The binder covers a largely helical surface of the ArnR1-like winged helix-turn-helix domain-containing protein from Nitrosotenuis, where aromatic and aliphatic side chains lie among charged ones. It is a 91-residue minibinder that meets this surface with its first two helices. The structures and binding outcomes here are all predictions, with no affinity measurements behind them.

Target sequence: MKIENKRQKSRTAARRIDTEVVKRIITILHDDGNEKKTKISLKAHLSYDKCLSYLEWLELMGLIRKENDDQDSELINLTEKGNELYLKYSEDRNSITIEDS

Starting binder: SEEEDILNDMQGILVDLKEVVEDNEEAKNFITELAILVLPLMEGPSEETLEEFEEAVEKLEEEMEDEDDSEKKERFERHMKKLKRLFRKLQ

The two are predicted to dock like this:
């Protein structure tokens, strides 16, 4: 009953948000595009469970979306709002990074 | 710090609100805007961001005024009351 809710919250979405973790994840997704959960975890230097809890939080907030590619792989992508967050966090770096092409 | 704890509690409420308004795309968009504003506040409050947050709260409440489900509306109002209480502590 109430014990079940504790387990669901730890699995479904991060409850305590470290903004540096969020920045790393949205930067990876912005820079690299569609990525698998395992690659995001590796690039962000997070345990897989911690990465999943942040991705669930991001998805619940509408900042990322899960998509399947042609190979039936689940890929994580930024939404339009996720890109807004990226720009808001890293306006100087985002401008330089995005415009370097 | 006490401000970081307040802002994290606010993020938890925003998660809960997303569940309450799950069927209302416009309300979900306003909650996303709130979440985007809370994250920069965790790095340092600014009066401009605080004002933007308050405006987004008002728009979310306006969107939910038309909600017909009284239980959903009561859950929404309870979470908004907690959110506003926490927000006042930042001011």
């Amino acid at each position: 009953m109430k014990i079940e809710n504790k387990r669901q919250k730890s699995r479904t979405a991060a409850r305590r948000i470290d903004t540096e973790v969020v920045k790393r994840i949205i930067t990876i997704l912005h820079d690299d595009g569609n990525e698998k959960k395992t690659k995001i975890s590796l690039k962000a230097h997070l345990s897989y469970d911690k990465c999943l809890s942040y991705l669930e939080w991001l998805e619940l907030m509408g900042l990322i979306r899960k998509e399947n590619d042609d190979q039936d792989s689940e890929l994580i992508n930024l939404t339009e709002k996720g890109n807004e967050l990226y720009l808001k966090y890293s306006e100087d770096r985002n401008s330089i990074t995005i415009e370097d092409s | 710090s006490e401000e970081e704890d307040i802002l994290n509690d606010m993020q938890g409420i925003l998660v809960d609100l997303k569940e309450v308004v799950e069927d209302n795309e416009e309300a979900k968009n306003f909650i996303t805007e709130l979440a985007i504003l809370v994250l920069p506040l965790m790095e340092g409050p600014s009066e401009e961001t605080l004002e933007e947050f308050e405006e987004a709260v008002e728009k979310l409440e306006e969107e939910m005024e038309d909600e017909d489900d009284s239980e959903k509306k009561e859950r929404f109002e309870r979470h908004m009351k907690k959110l506003k209480r926490l927000f006042r502590k930042l001011q």

Each variant is made from, and compared with, the best design so far, called the template.

Checked in silico, Glu43Ile looks like a downgrade. In the template, this helix 2 glutamate forms a salt bridge with target Lys23 and rests against target Tyr89. The variant has no reliable docked position, which may reflect the loss of a polar group among charged neighbours.

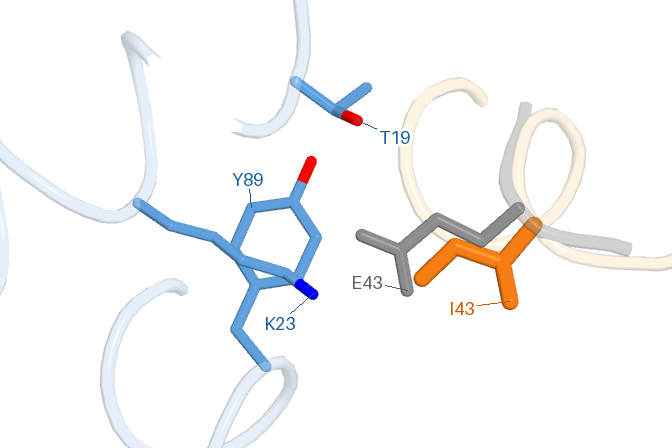
Glu43Ile laid onto the template's pose, with the old side chain in gray, the new one in orange and target Thr19, Lys23 and Tyr89 in blue. These views use one predicted model apiece and draw its polar contacts as dashes; the text follows the consensus of the predictions, so the two can differ.

Were the binder to take on Leu14Met, predicted binding would stay about the same. The helix 1 leucine lies against target Met61, which the similarly hydrophobic methionine only grazes. The template keeps leucine.

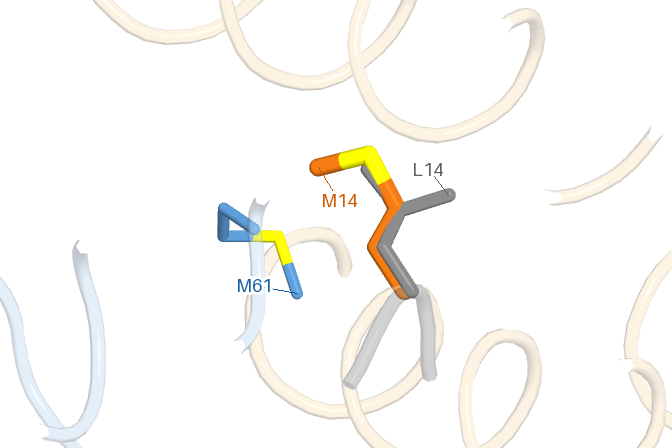
Leu14Met beside target Met61.

When introduced together, Val15Glu/Gly44Ser improve predicted binding, and both enter the template. On helix 1, valine only brushes target Trp57, Leu60 and Met61, whereas the longer glutamate packs against the first two and hydrogen-bonds to the tryptophan. Binder Gln11 and Ala35 lose some packing. Loop position 44 makes no lasting contact either way, so Glu15 is the likelier contributor, though neither mutation is tested alone.

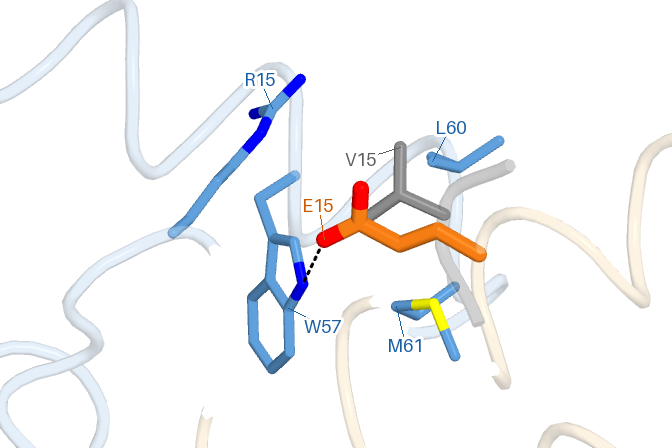
Val15Glu with target Arg15, Trp57, Leu60 and Met61.

Carrying Asn8Gln, the binder is predicted to bind far more strongly, and this variant becomes the template. Both amides, on helix 1, lie against target Arg16 and hydrogen-bond to the backbone of target Ile17. Glutamine also packs against Ile17, suggesting that its extra methylene gives a better fit to this loop.

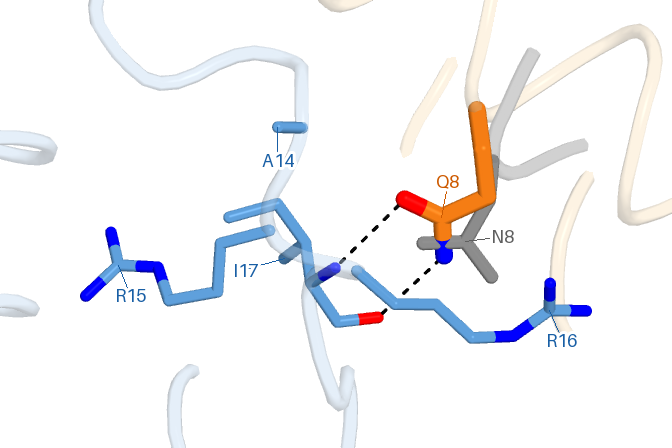
Asn8Gln with target Ala14, Arg15, Arg16 and Ile17.

In silico, Leu14Lys looks like a major downgrade. The template's leucine now only skims target Met61, yet with lysine the binder cannot be placed with confidence. A charge is probably costly so near this hydrophobic patch.

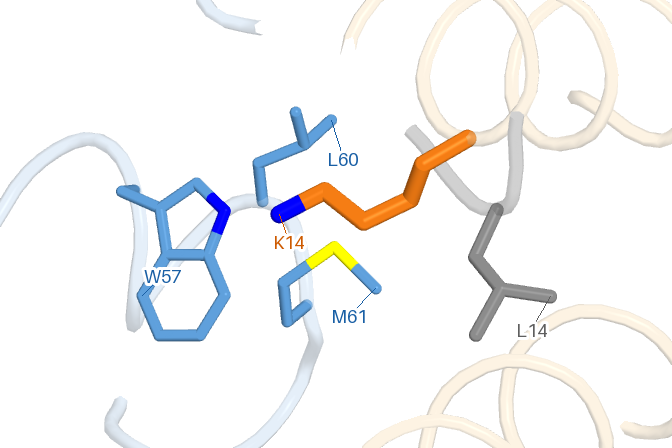
Leu14Lys laid onto the template's pose, with target Trp57, Leu60 and Met61.

Adopting Gly12Ser/Lys18Trp, both on helix 1, would bring a large loss of predicted binding. Binder Lys18 hydrogen-bonds to the backbones of target Leu60 and Met61. Tryptophan keeps only the Leu60 bond, although its packing extends to target Gly62. Position 12 has no stable contact before or after. The lost bond or added bulk could be responsible, but the serine cannot be ruled out.

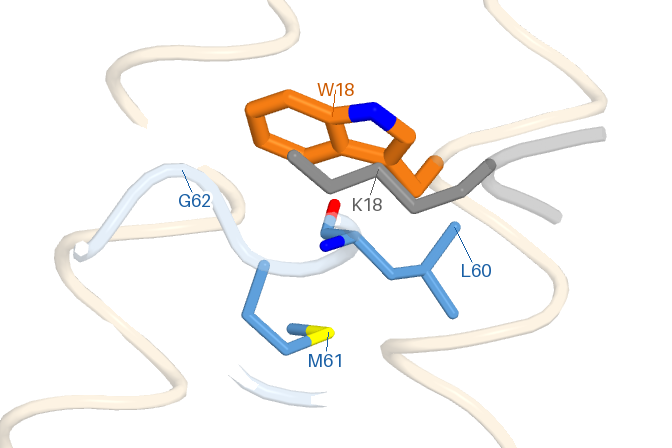
Lys18Trp with target Leu60, Met61 and Gly62.

When introduced into the template, Glu43Gln has little effect on computed binding and is not kept. Glutamine gives up the salt bridge to target Lys23, but replaces a like-charge approach to target Glu20 with a hydrogen bond. Taken with the isoleucine result, this suggests that polarity matters more here than charge.

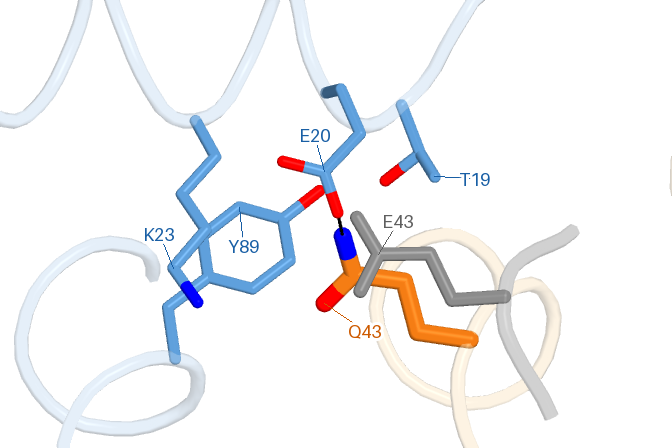
Glu43Gln with target Thr19, Glu20, Lys23 and Tyr89.

With Leu14Tyr, the modelled interaction is far weaker than the template's. Leucine's light touch on target Met61 gives way to a complex of uncertain arrangement. Since methionine is tolerated and lysine is not, the site seems to need a nonpolar side chain of moderate size.

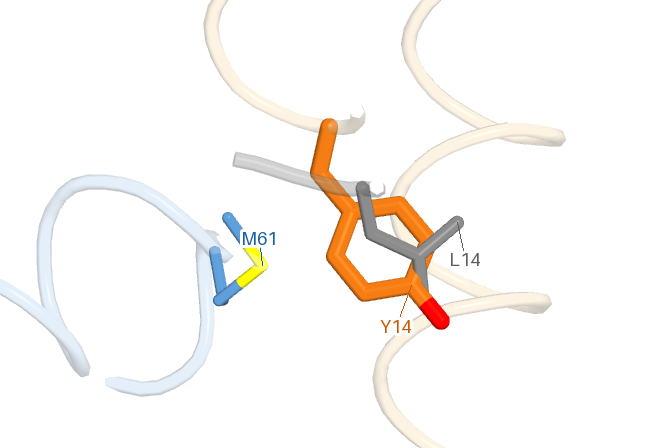
Leu14Tyr beside target Met61.

A computational check of Glu33Pro points to a severe downgrade. The glutamate forms a salt bridge with target Lys81, and the variant finds no convincing binding mode. Proline removes the charge and, lacking a backbone NH, may also distort helix 2, so the two effects cannot be separated.

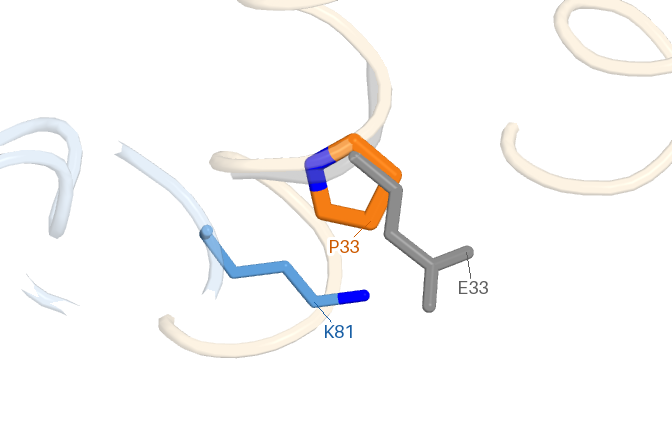
Glu33Pro beside target Lys81.

Were the binder to take on Pro40Ile, predicted binding would improve, so the mutation joins the template. Proline contacts target Leu85, whereas isoleucine reaches target Lys88 and Tyr89. Elsewhere, binder Asp16 gains a salt bridge to target Arg11, and binder Thr32 and Leu39 gain packing, while binder Glu4 and Glu43 let go of target Arg16 and Thr19, respectively. A larger hydrophobic surface and a more regular helix 2 are both plausible reasons for the gain.

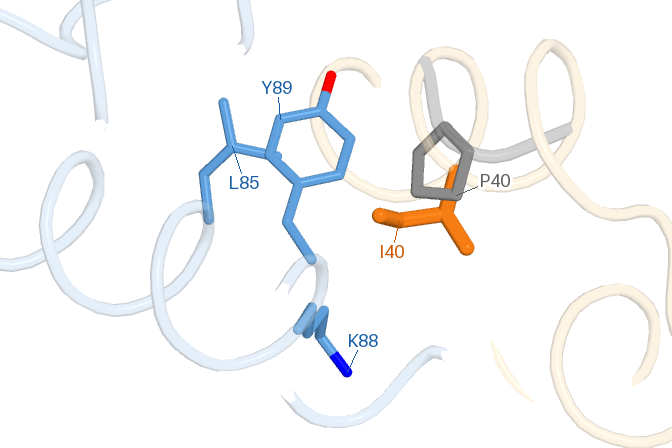
Pro40Ile with target Leu85, Lys88 and Tyr89.

Introducing Arg88Lys on binder helix 4 leaves predicted binding essentially unchanged. Neither positive side chain engages the target in a lasting way, and arginine stays.

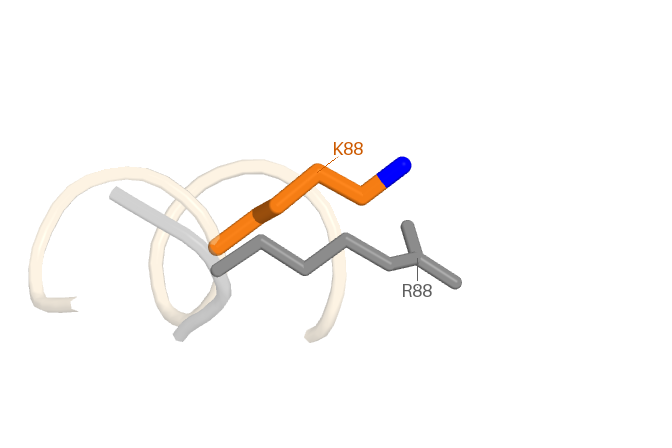
Binder mutation Arg88Lys, with no target residue near enough to draw.

Carrying Ile13Glu, the binder is expected to bind about as well as the template. The helix 1 isoleucine only grazes target Arg11, and glutamate forms no persistent contact despite its complementary charge. The mutation is set aside.

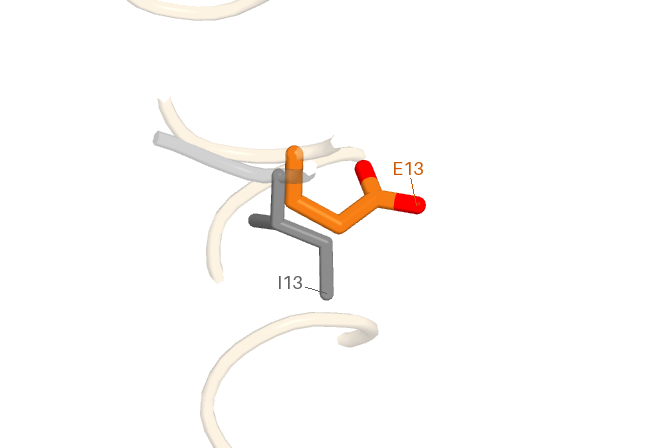
Ile13Glu, with no target residue within drawing range.

Checked in silico, Glu22Lys/Met42Phe looks like a wash and is not kept. Loop position 22 holds no steady contact with either charge. On helix 2, phenylalanine rests on target Thr19 as methionine does, so the ring finds no new partner. The salt bridge from binder Asp16 to target Arg11 is lost.

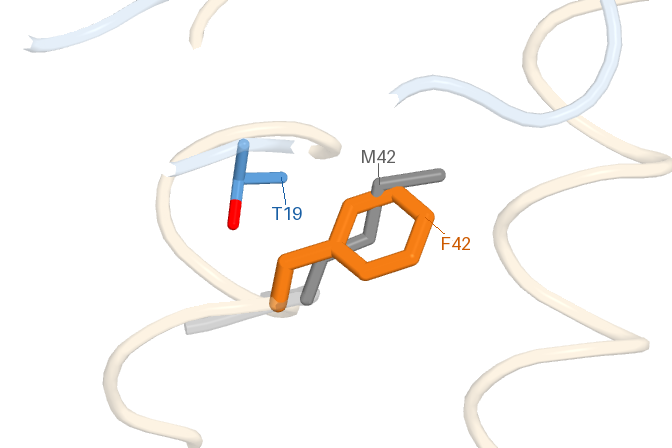
Met42Phe beside target Thr19.

Taking on Glu19Lys/Ala35Thr would make no appreciable difference to predicted binding, so the template stands. Lysine gives helix 1 a new contact with target Leu60. On helix 2, threonine packs against target Trp57 and Met61, where alanine only brushes the latter. Binder Glu43 regains target Thr19, but binder Asp16 and Leu39 lose target Arg11 and Val22, respectively, perhaps cancelling the gains.

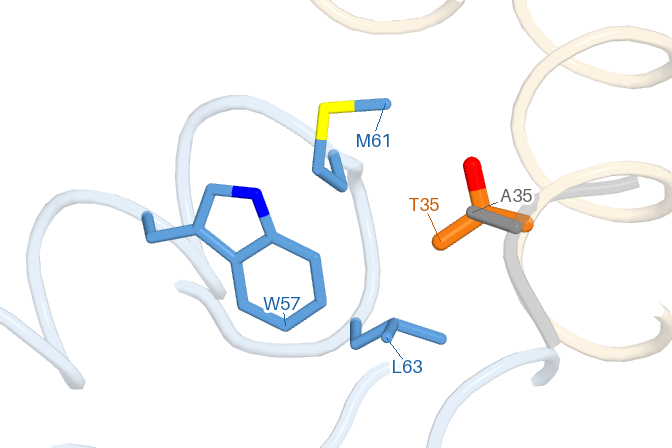
Ala35Thr with target Trp57, Met61 and Leu63.

When introduced into the binder, Pro45Met has no clear effect on modelled binding and is dropped. Neither residue at this loop position settles against the target, although nearby binder Glu43 recovers its hydrogen bond and packing with target Thr19.

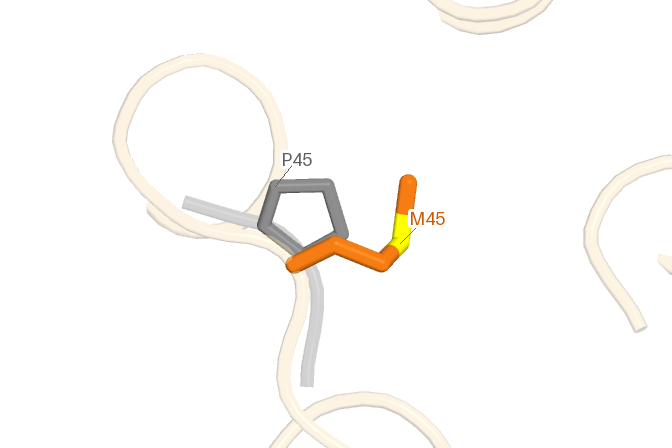
Pro45Met, with no target residue close enough to show.

With Asp16Asn/Glu19Lys on helix 1, the predicted interaction roughly matches the template's, and the pair is not adopted. Asparagine loses the salt bridge to target Arg11, while lysine adds only glancing contacts with target Thr12 and Leu60. That bridge has now disappeared in several neutral variants, so it probably contributes little.

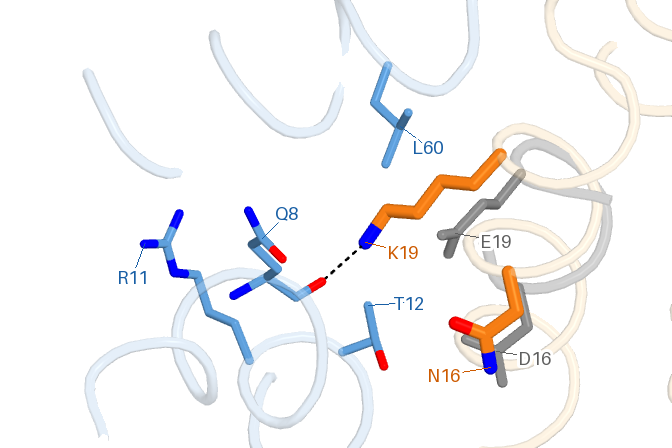
Asp16Asn/Glu19Lys with target Gln8, Arg11, Thr12 and Leu60.

The best design overall carries Asn8Gln/Val15Glu/Pro40Ile/Gly44Ser. It is predicted to bind far better than the starting binder, and its interface is modelled with confidence.

Final binder: SEEEDILQDMQGILEDLKEVVEDNEEAKNFITELAILVLILMESPSEETLEEFEEAVEKLEEEMEDEDDSEKKERFERHMKKLKRLFRKLQ

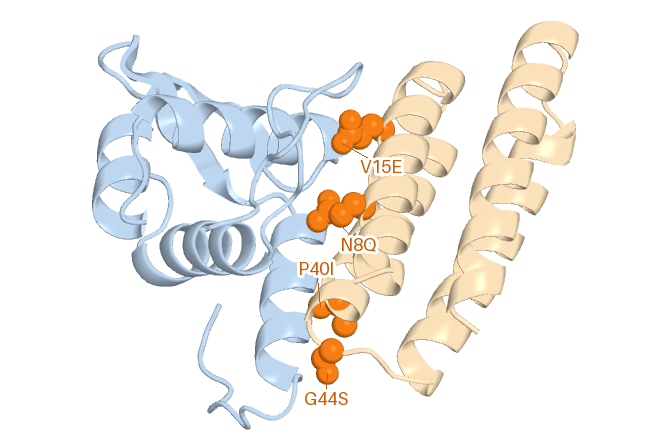
The whole final complex, with the target in pale blue, the binder in pale orange and the side chains that differ from the start as orange spheres.

On binder helix 1, the predictions favor long polar side chains that both pack and hydrogen-bond. Gln8, the clearest single gain, fits target Arg16 and Ile17. Glu15 reaches target Trp57 and Lys18 meets the backbone of target Met61, though the evidence for each comes from paired mutations. Binder position 14 does best with leucine or methionine, despite its light contact.

On helix 2, they favor a hydrophobic face with polar ends. Binder Ile36, Leu39 and Ile40 together cover target Val22, Trp57, Leu63, Leu85, Lys88 and Tyr89, although only position 40 is probed by mutation. At one end binder Glu33 pairs with target Lys81, and at the other binder position 43 accepts glutamate or glutamine near target Glu20 and Lys23.

Mutations at the fringe of the interface or away from it generally change little. The binder substitutions that the predictions advise against are lysine or tyrosine at 14, proline at 33, isoleucine at 43, and serine at 12 combined with tryptophan at 18.